Scientist: The target is a heavy-metal-associated domain-containing protein from a Kiritimatiellia bacterium, possibly just one domain of it. The site is mostly helical, with some loop residues, and the binder is a nanobody.

Target: MMKFTPKTLIFMVSLIAASTGCYRNDTRTLVFDVPALRSQACSDSLQNAMKMIDGVQTVEADLAQGKLTVTFDGLKLGIKNVEYVILGAGFDVNGSPGVASAKAQLPPECR

Starting nanobody: QVQLQESGGGLVQAGGSLRLSCAASGNILSTGLVGWYRQAPGKEREFVAAIMVDDSTIYADSVKGRFTISRDNAKNTVYLQMNSLKPEDTAVYYCASINGGYWGQGTQVTVSS

Predicted starting complex, target first:
């Protein structure tokens, strides 16, 4: 004989509330060290590539320090995906070498 | 001068499949950042898929599970396999070298109900 108690009903309501609270924002902001990012031409080349990738929200360049600040949707992109976009654009990032064939296509001052 | 050429578009029934190809003069597709984009009439061009330098892939939410981007380095060609096509997939599809800013001229995909 199975008894239904108020505790069973409370369990069901709690599960419904938990499912509605499962939404989350996974917005990430990280700073990348991009030593060649020292002119507007280099910044334009890199920012244009970054903005073409779904999940990138903002891209800000610090030309004085050679740093790139990227805000992105962590549900769509991992940190490594963002690094691979920078490398694939031909820029060294955080000590890793940019893709050589892409670097050769950059303005000379960005290599 | 780099030139990109899309092919494989056409008319297909809803639920059908097409495979798009993107070929380039030169070797820019074999190790670069390559993406597929689409533009429906009266809409802005939107991202569809990209393949990264390590062959990892990113997809727009609207195409995940239905579309697959791949690269054949021996042929210097990037593909977009499109399955379970819907009328809302109707658009001109463009291949792009993301880092180089080069675009193809586009190929029309029309999905009829």
């Amino acid at each position: 004989m199975m008894k239904f108690t108020p505790k069973t009903l409370i369990f069901m309501v709690s599960l419904i509330a938990a499912s509605t609270g499962c939404y989350r924002n996974d917005t990430r902001t990280l700073v990348f060290d991009v030593p060649a990012l020292r002119s507007q031409a280099c910044s334009d080349s890199l920012q244009n590539a970054m903005k073409m990738i779904d999940g990138v929200q903002t891209v800000e360049a610090d030309l004085a320090q050679g740093k790139l600040t990227v805000t992105f949707d962590g549900l769509k992109l991992g940190i490594k995906n963002v690094e691979y976009v920078i490398l694939g654009a031909g820029f060294d990032v955080n000590g890793s070498p940019g893709v050589a064939s892409a670097k050769a296509q950059l303005p000379p001052e960005c290599r | 001068q780099v030139q990109l050429q899309e092919s494989g578009g056409g008319l297909v029934q809803a639920g059908g499949s097409l495979r798009l190809s993107c070929a380039a003069s030169g070797n820019i597709l074999s190790t670069g950042l390559v993406g597929w984009y689409r533009q429906a009439p009266g809409k802005e061009r939107e991202f569809v898929a990209a393949i990264m330098v390590d062959d990892s892939t990113i997809y727009a939410d609207s195409v995940k599970g239905r579309f697959t981007i791949s690269r054949d380095n021996a042929k210097n060609t990037v593909y977009l396999q499109m399955n379970s096509l819907k009328p809302e997939d109707t658009a001109v599809y463009y291949c792009a070298s993301i880092n180089g800013g080069y675009w193809g001229q586009g190929t029309q995909v029309t999905v009829s109900s």

Colleague: The structures and binding effects are all model predictions, so experiments might show something different. Numbering runs sequentially along each chain, without an antibody scheme. Each round changes the parent, meaning the best binder so far.

Scientist: What does leucine 33 to glutamate, in CDR1, do?

Colleague: It is predicted to bind far worse, so the parent stays. Leu33 rests against the target's Val85 and Gly88, while the variant has no reliable placement. Burying a charge on that nonpolar patch is probably costly.

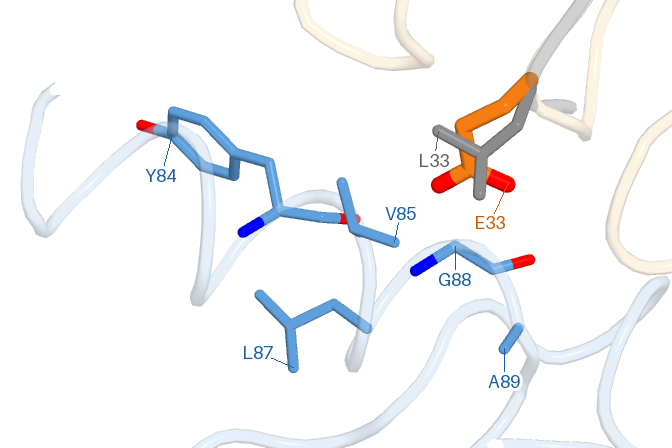
Leucine 33 to glutamate, overlaid on the parent's pose, with the old side chain gray, the new one orange, and target residues including Val85 and Gly88 blue. Dashes in these pictures mark polar contacts in a single prediction; only those that persist from model to model count as bonds in the text.

Scientist: And isoleucine 98 to glycine, in CDR3?

Colleague: That is inferior by the score. Ile98 touches the target's Ala49, Met52 and Ile53. With glycine the pose becomes uncertain, plausibly because no side chain covers that hydrophobic surface.

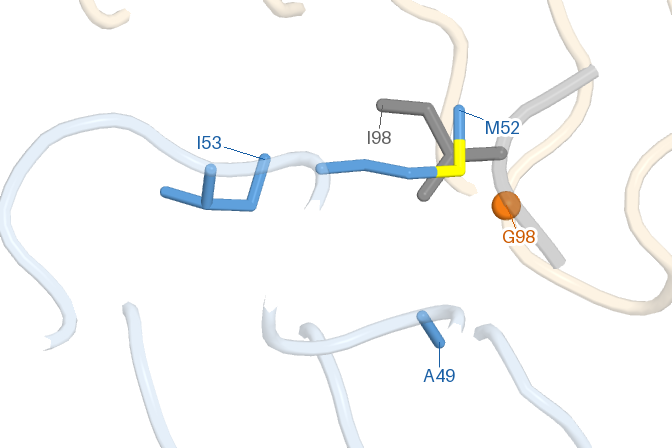
Isoleucine 98 to glycine, beside target Ala49, Met52 and Ile53.

Scientist: How about valine 53 to methionine, in CDR2?

Colleague: It is predicted to bind better and becomes the parent. Valine meets the target's Tyr84 and Val99, whereas methionine meets Tyr84 and Leu87. Its longer reach seems to outweigh the neighbouring binder Met52 losing contact with target Ile53 and Val85.

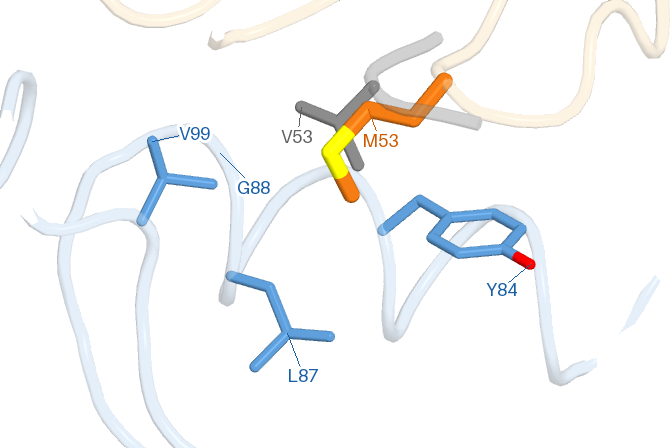
Valine 53 to methionine, with target Tyr84, Leu87 and Val99.

Scientist: What about glycine 100 to lysine, in CDR3?

Colleague: Predicted binding is worse. Gly100 has no stable contact, and lysine adds a hydrogen bond to target Gln105. An exposed bond may not repay the loss of glycine's backbone freedom.

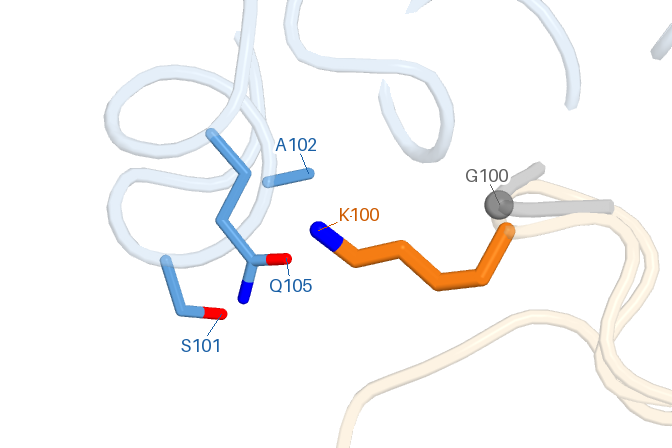
Glycine 100 to lysine, near target Ser101, Ala102 and Gln105.

Scientist: Aspartate 54 to serine, in CDR2?

Colleague: By the score it is far inferior. The binder's Asp54 lies against target Tyr84, and the serine variant cannot be placed with confidence. That contact alone hardly explains so large a drop.

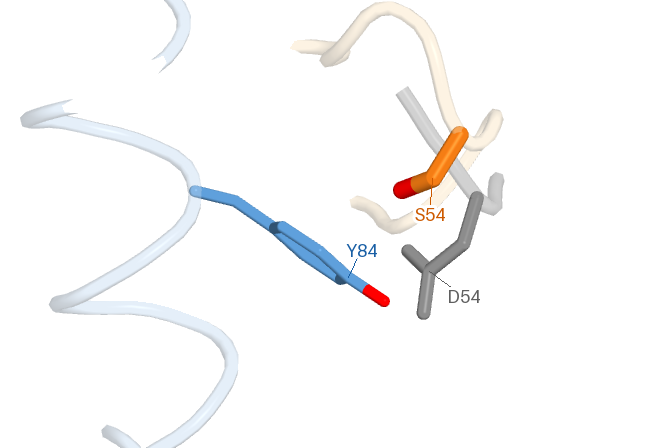
Aspartate 54 to serine, beside target Tyr84.

Scientist: In the same loop, what does serine 56 to asparagine do?

Colleague: It is predicted to bind worse. Both residues hydrogen-bond to target Asn81, so the contacts leave the difference unexplained.

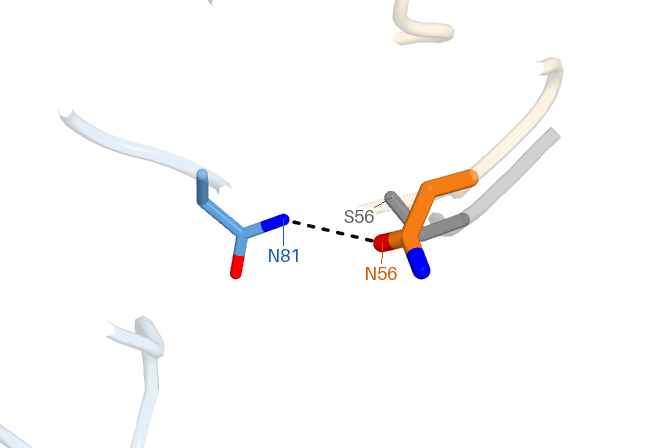
Serine 56 to asparagine, with target Asn81.

Scientist: And isoleucine 58 to tyrosine, further along CDR2?

Colleague: Far worse binding is predicted. Ile58 nestles against the target's Leu77 and Asn81, but with tyrosine no dependable pose emerges. The ring may be too bulky there.

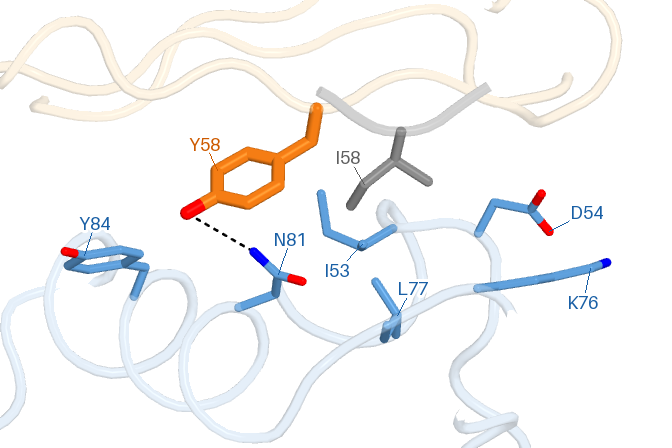
Isoleucine 58 to tyrosine, among target residues including Leu77 and Asn81.

Scientist: How does serine 97 to glycine, in CDR3, fare?

Colleague: It is inferior by the score. Ser97 only grazes target Met52, and glycine makes no lasting contact, although binder Tyr102 gains a hydrogen bond to target Gln105. Perhaps the loop becomes too loose.

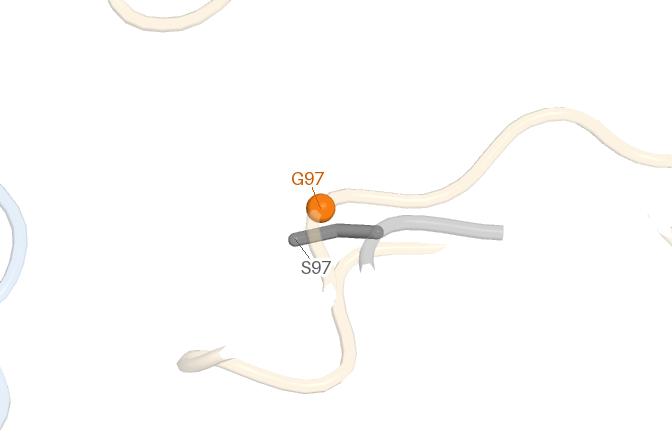
Serine 97 to glycine, with no target residue close enough to draw.

Scientist: What happens with isoleucine 98 to phenylalanine?

Colleague: The variant is predicted to bind much worse. The ring keeps contact with target Met52 but trades Ile53 for Val85, while binder Leu33 and Asn99 both lose target Gly88. The extra bulk appears to disturb the surrounding fit.

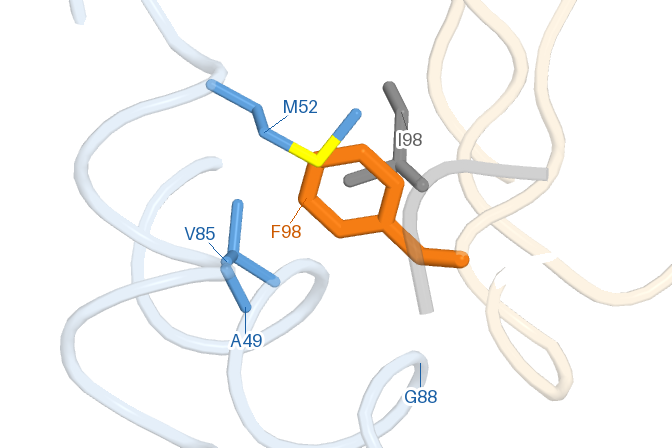
Isoleucine 98 to phenylalanine, with the old binder overlaid on the new pose near target Met52, Val85 and Gly88.

Scientist: And leucine 33 to asparagine?

Colleague: This is superior by the score and is carried forward. In the parent, leucine touches the target's Tyr84, Val85 and Gly88. Asparagine instead hydrogen-bonds to the Tyr84 backbone, suggesting that a compact, neutral amide suits this stretch of helix.

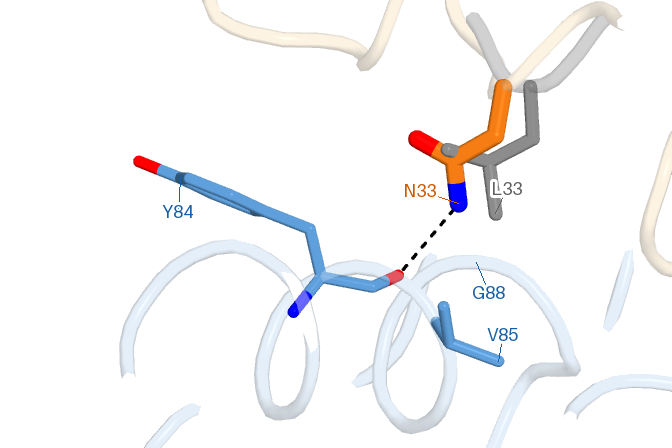
Leucine 33 to asparagine, facing target Tyr84, Val85 and Gly88.

Scientist: On that parent, what about isoleucine 98 to tyrosine?

Colleague: It is far inferior by the score. Contact shifts from the target's Met52 and Ile53 to Ile53 and Val85, and binder Ile58 also picks up target Ile53. As with phenylalanine, an aromatic ring seems to fit poorly.

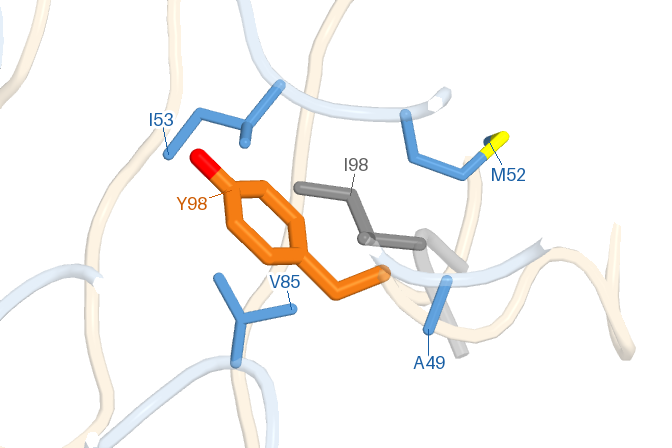
Isoleucine 98 to tyrosine, with target Met52, Ile53 and Val85.

Scientist: What does changing methionine 53 to valine do now?

Colleague: The reversal is predicted to bind far worse. Valine retains target Tyr84 and Val99 but loses Leu87. Elsewhere, binder Met52 exchanges target Asn81 for Val85, and binder Ile98 gains target Ala49. Both rounds at this position suggest that reaching Leu87 matters.

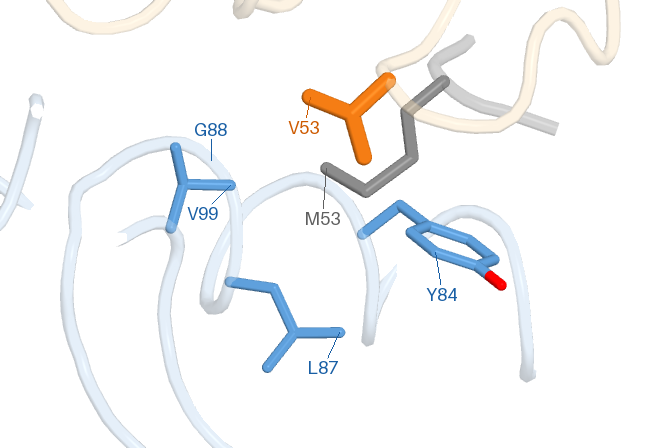
Methionine 53 to valine, near target Tyr84, Leu87 and Val99.

Scientist: Asparagine 99 to lysine, in CDR3?

Colleague: By the score, that is greatly inferior. Asn99 sits against the target's Gly88 and Ala89, while the lysine variant's placement is uncertain. A long, charged chain may not suit so close an approach to the helix.

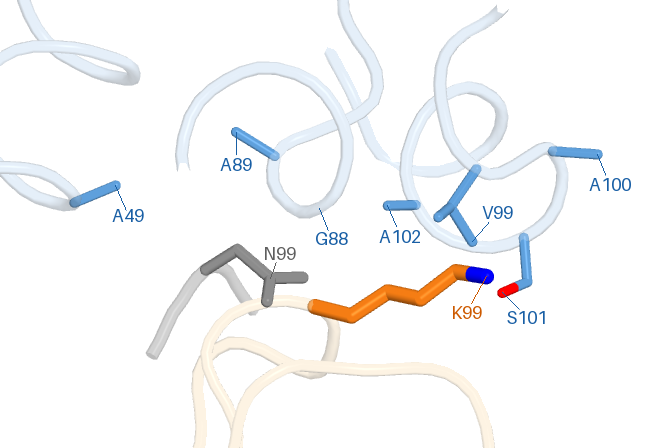
Asparagine 99 to lysine, overlaid on the parent's pose, with target residues including Gly88 and Ala89.

Scientist: How about asparagine 33 to methionine?

Colleague: Predicted binding is much worse. Methionine touches target Tyr84 and Val85, and binder Met53 gains target Gly88, but the hydrogen bond to the Tyr84 backbone is gone. Added packing apparently cannot replace it.

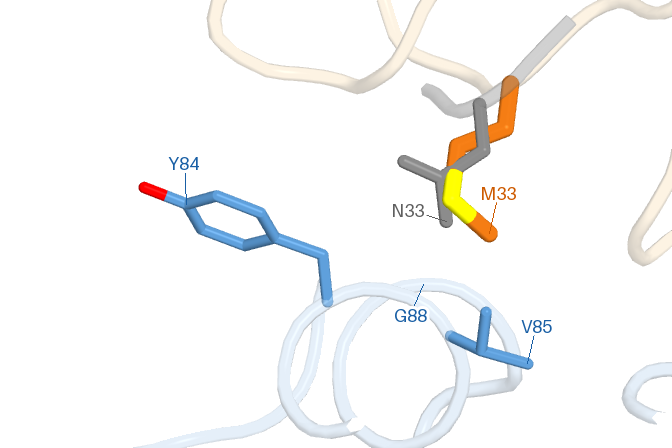
Asparagine 33 to methionine, beside target Tyr84, Val85 and Gly88.

Scientist: And methionine 52 to isoleucine, in CDR2?

Colleague: It is predicted to bind better, making it the new parent. Isoleucine keeps the target's Asn81 and Tyr84 and adds Val85. Binder Asn33 moves its hydrogen bond from the backbone of target Tyr84 to that of Val85, and now lies against Val85 and Gly88, while binder Ile98 loses target Ile53. The stiffer, branched side chain may seat the helix more snugly.

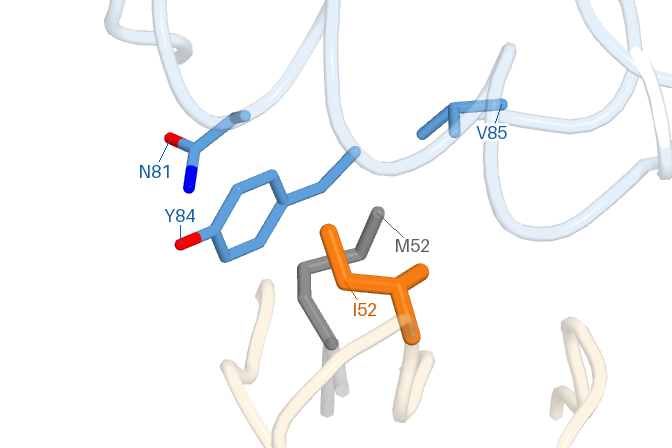
Methionine 52 to isoleucine, against target Asn81, Tyr84 and Val85.

Scientist: What about alanine 96 to glycine, at the start of CDR3?

Colleague: That is inferior by the score. Alanine's glancing contact with target Met52 disappears. As at position 97, added flexibility may matter more than the lost touch.

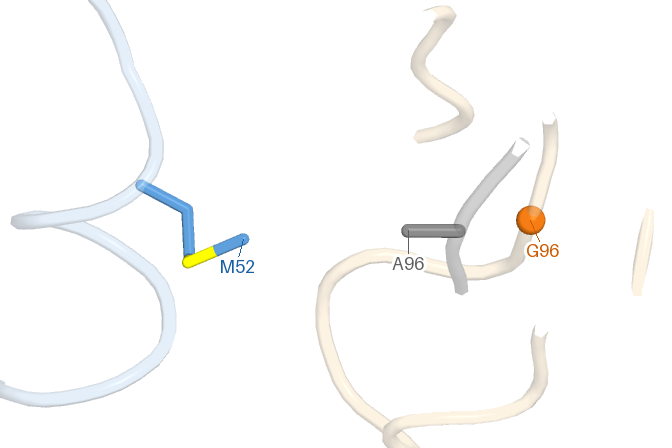
Alanine 96 to glycine, near target Met52.

Scientist: How does asparagine 99 to leucine fare?

Colleague: It is predicted to bind far worse. Leucine keeps target Ala89 and reaches Leu106, but forfeits the hydrogen bond that Asn99 makes to the Gly88 backbone in this parent. Binder Asn33 also loses its packing against target Val85. Taken with lysine, this points to a preference for a small amide.

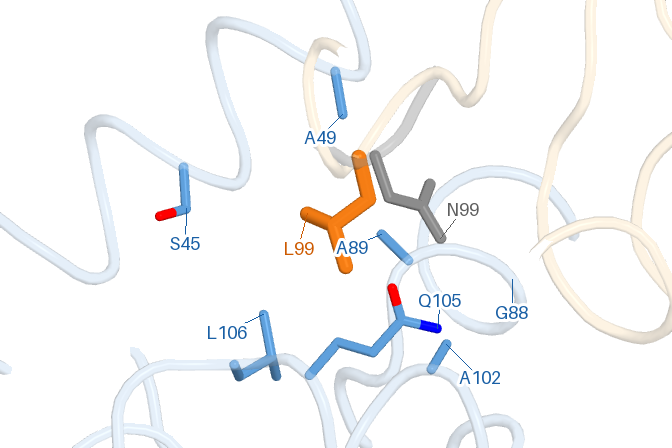
Asparagine 99 to leucine, among target residues including Gly88, Ala89 and Leu106.

Scientist: And asparagine 33 to isoleucine?

Colleague: The result is far inferior by the score. Isoleucine still touches target Val85 and Gly88, but its side chain cannot hydrogen-bond to the backbone. Binder Asn99 also loses its bond to Gly88, and binder Asp61 its salt bridge to target Lys76. Asn33 may therefore help align the wider interface.

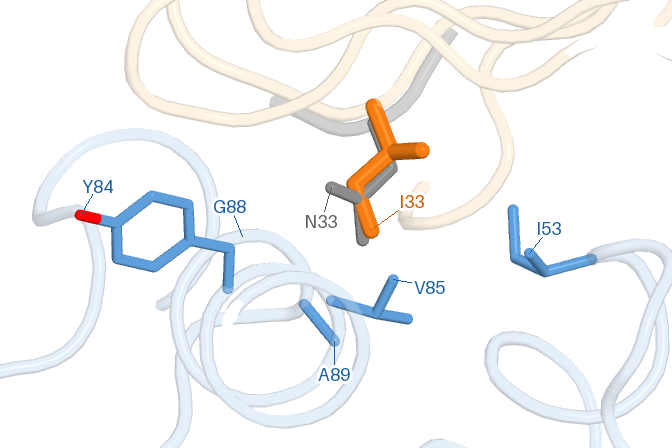
Asparagine 33 to isoleucine, with target Tyr84, Val85 and Gly88.

Scientist: What does asparagine 27 to arginine, in CDR1, do?

Colleague: Predicted binding is essentially unchanged, and the parent stays. Asn27 just brushes target Ser101, and arginine finds no steady partner, as might be expected at the rim of the site.

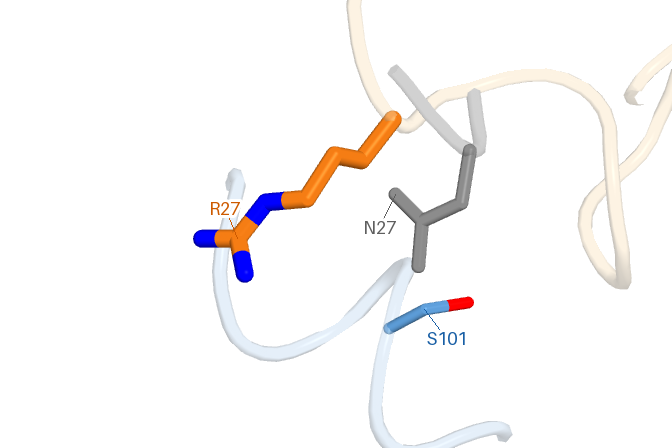
Asparagine 27 to arginine, near target Ser101.

Scientist: Which design is best overall?

Colleague: The one combining valine 53 to methionine, leucine 33 to asparagine and methionine 52 to isoleucine. It is predicted to bind far better than the start, and its interface is modelled with confidence.

Final nanobody: QVQLQESGGGLVQAGGSLRLSCAASGNILSTGNVGWYRQAPGKEREFVAAIIMDDSTIYADSVKGRFTISRDNAKNTVYLQMNSLKPEDTAVYYCASINGGYWGQGTQVTVSS

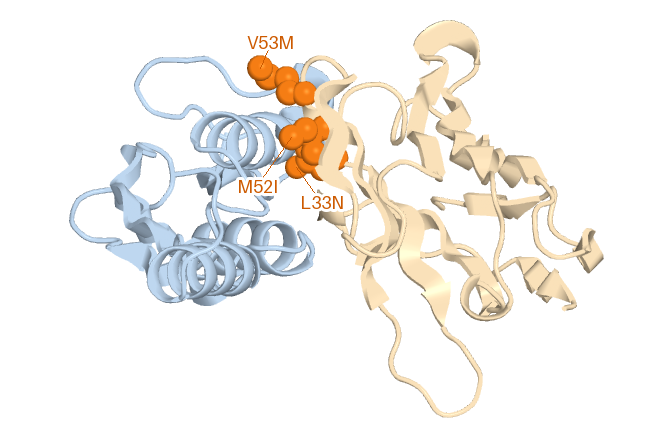
The final complex, with the target pale blue, the binder pale orange and the side chains that differ from the start as orange spheres.

Scientist: So what does this target want from a binder?

Colleague: The predictions favor well-fitted nonpolar side chains around the target helix running from Asn81 to Ala89. The binder's branched Ile52 covers Asn81, Tyr84 and Val85, its long Met53 reaches Tyr84, Leu87 and nearby Val99, and its Ile58 meets Leu77 and Asn81. They also favor small, neutral amides at binder positions 33 and 99, which hydrogen-bond to that helix's backbone.

Target Met52 anchors a second patch, met by the binder's aliphatic Ile98 and framework residues Tyr37 and Trp103. The binder's Thr31, Phe47 and Asp61 add contacts with target Ser101, Asp54 and Lys76 respectively, though no round tests Thr31 or the framework.

On the binder, the predictions favor keeping Asp54, Ser56 and Gly100, and avoiding aromatic rings at 58 and 98, glycine at 96 through 98, and charged or hydrophobic replacements for Asn33 and Asn99. An added contact is not enough by itself, especially when it costs a hydrogen bond to the target's backbone.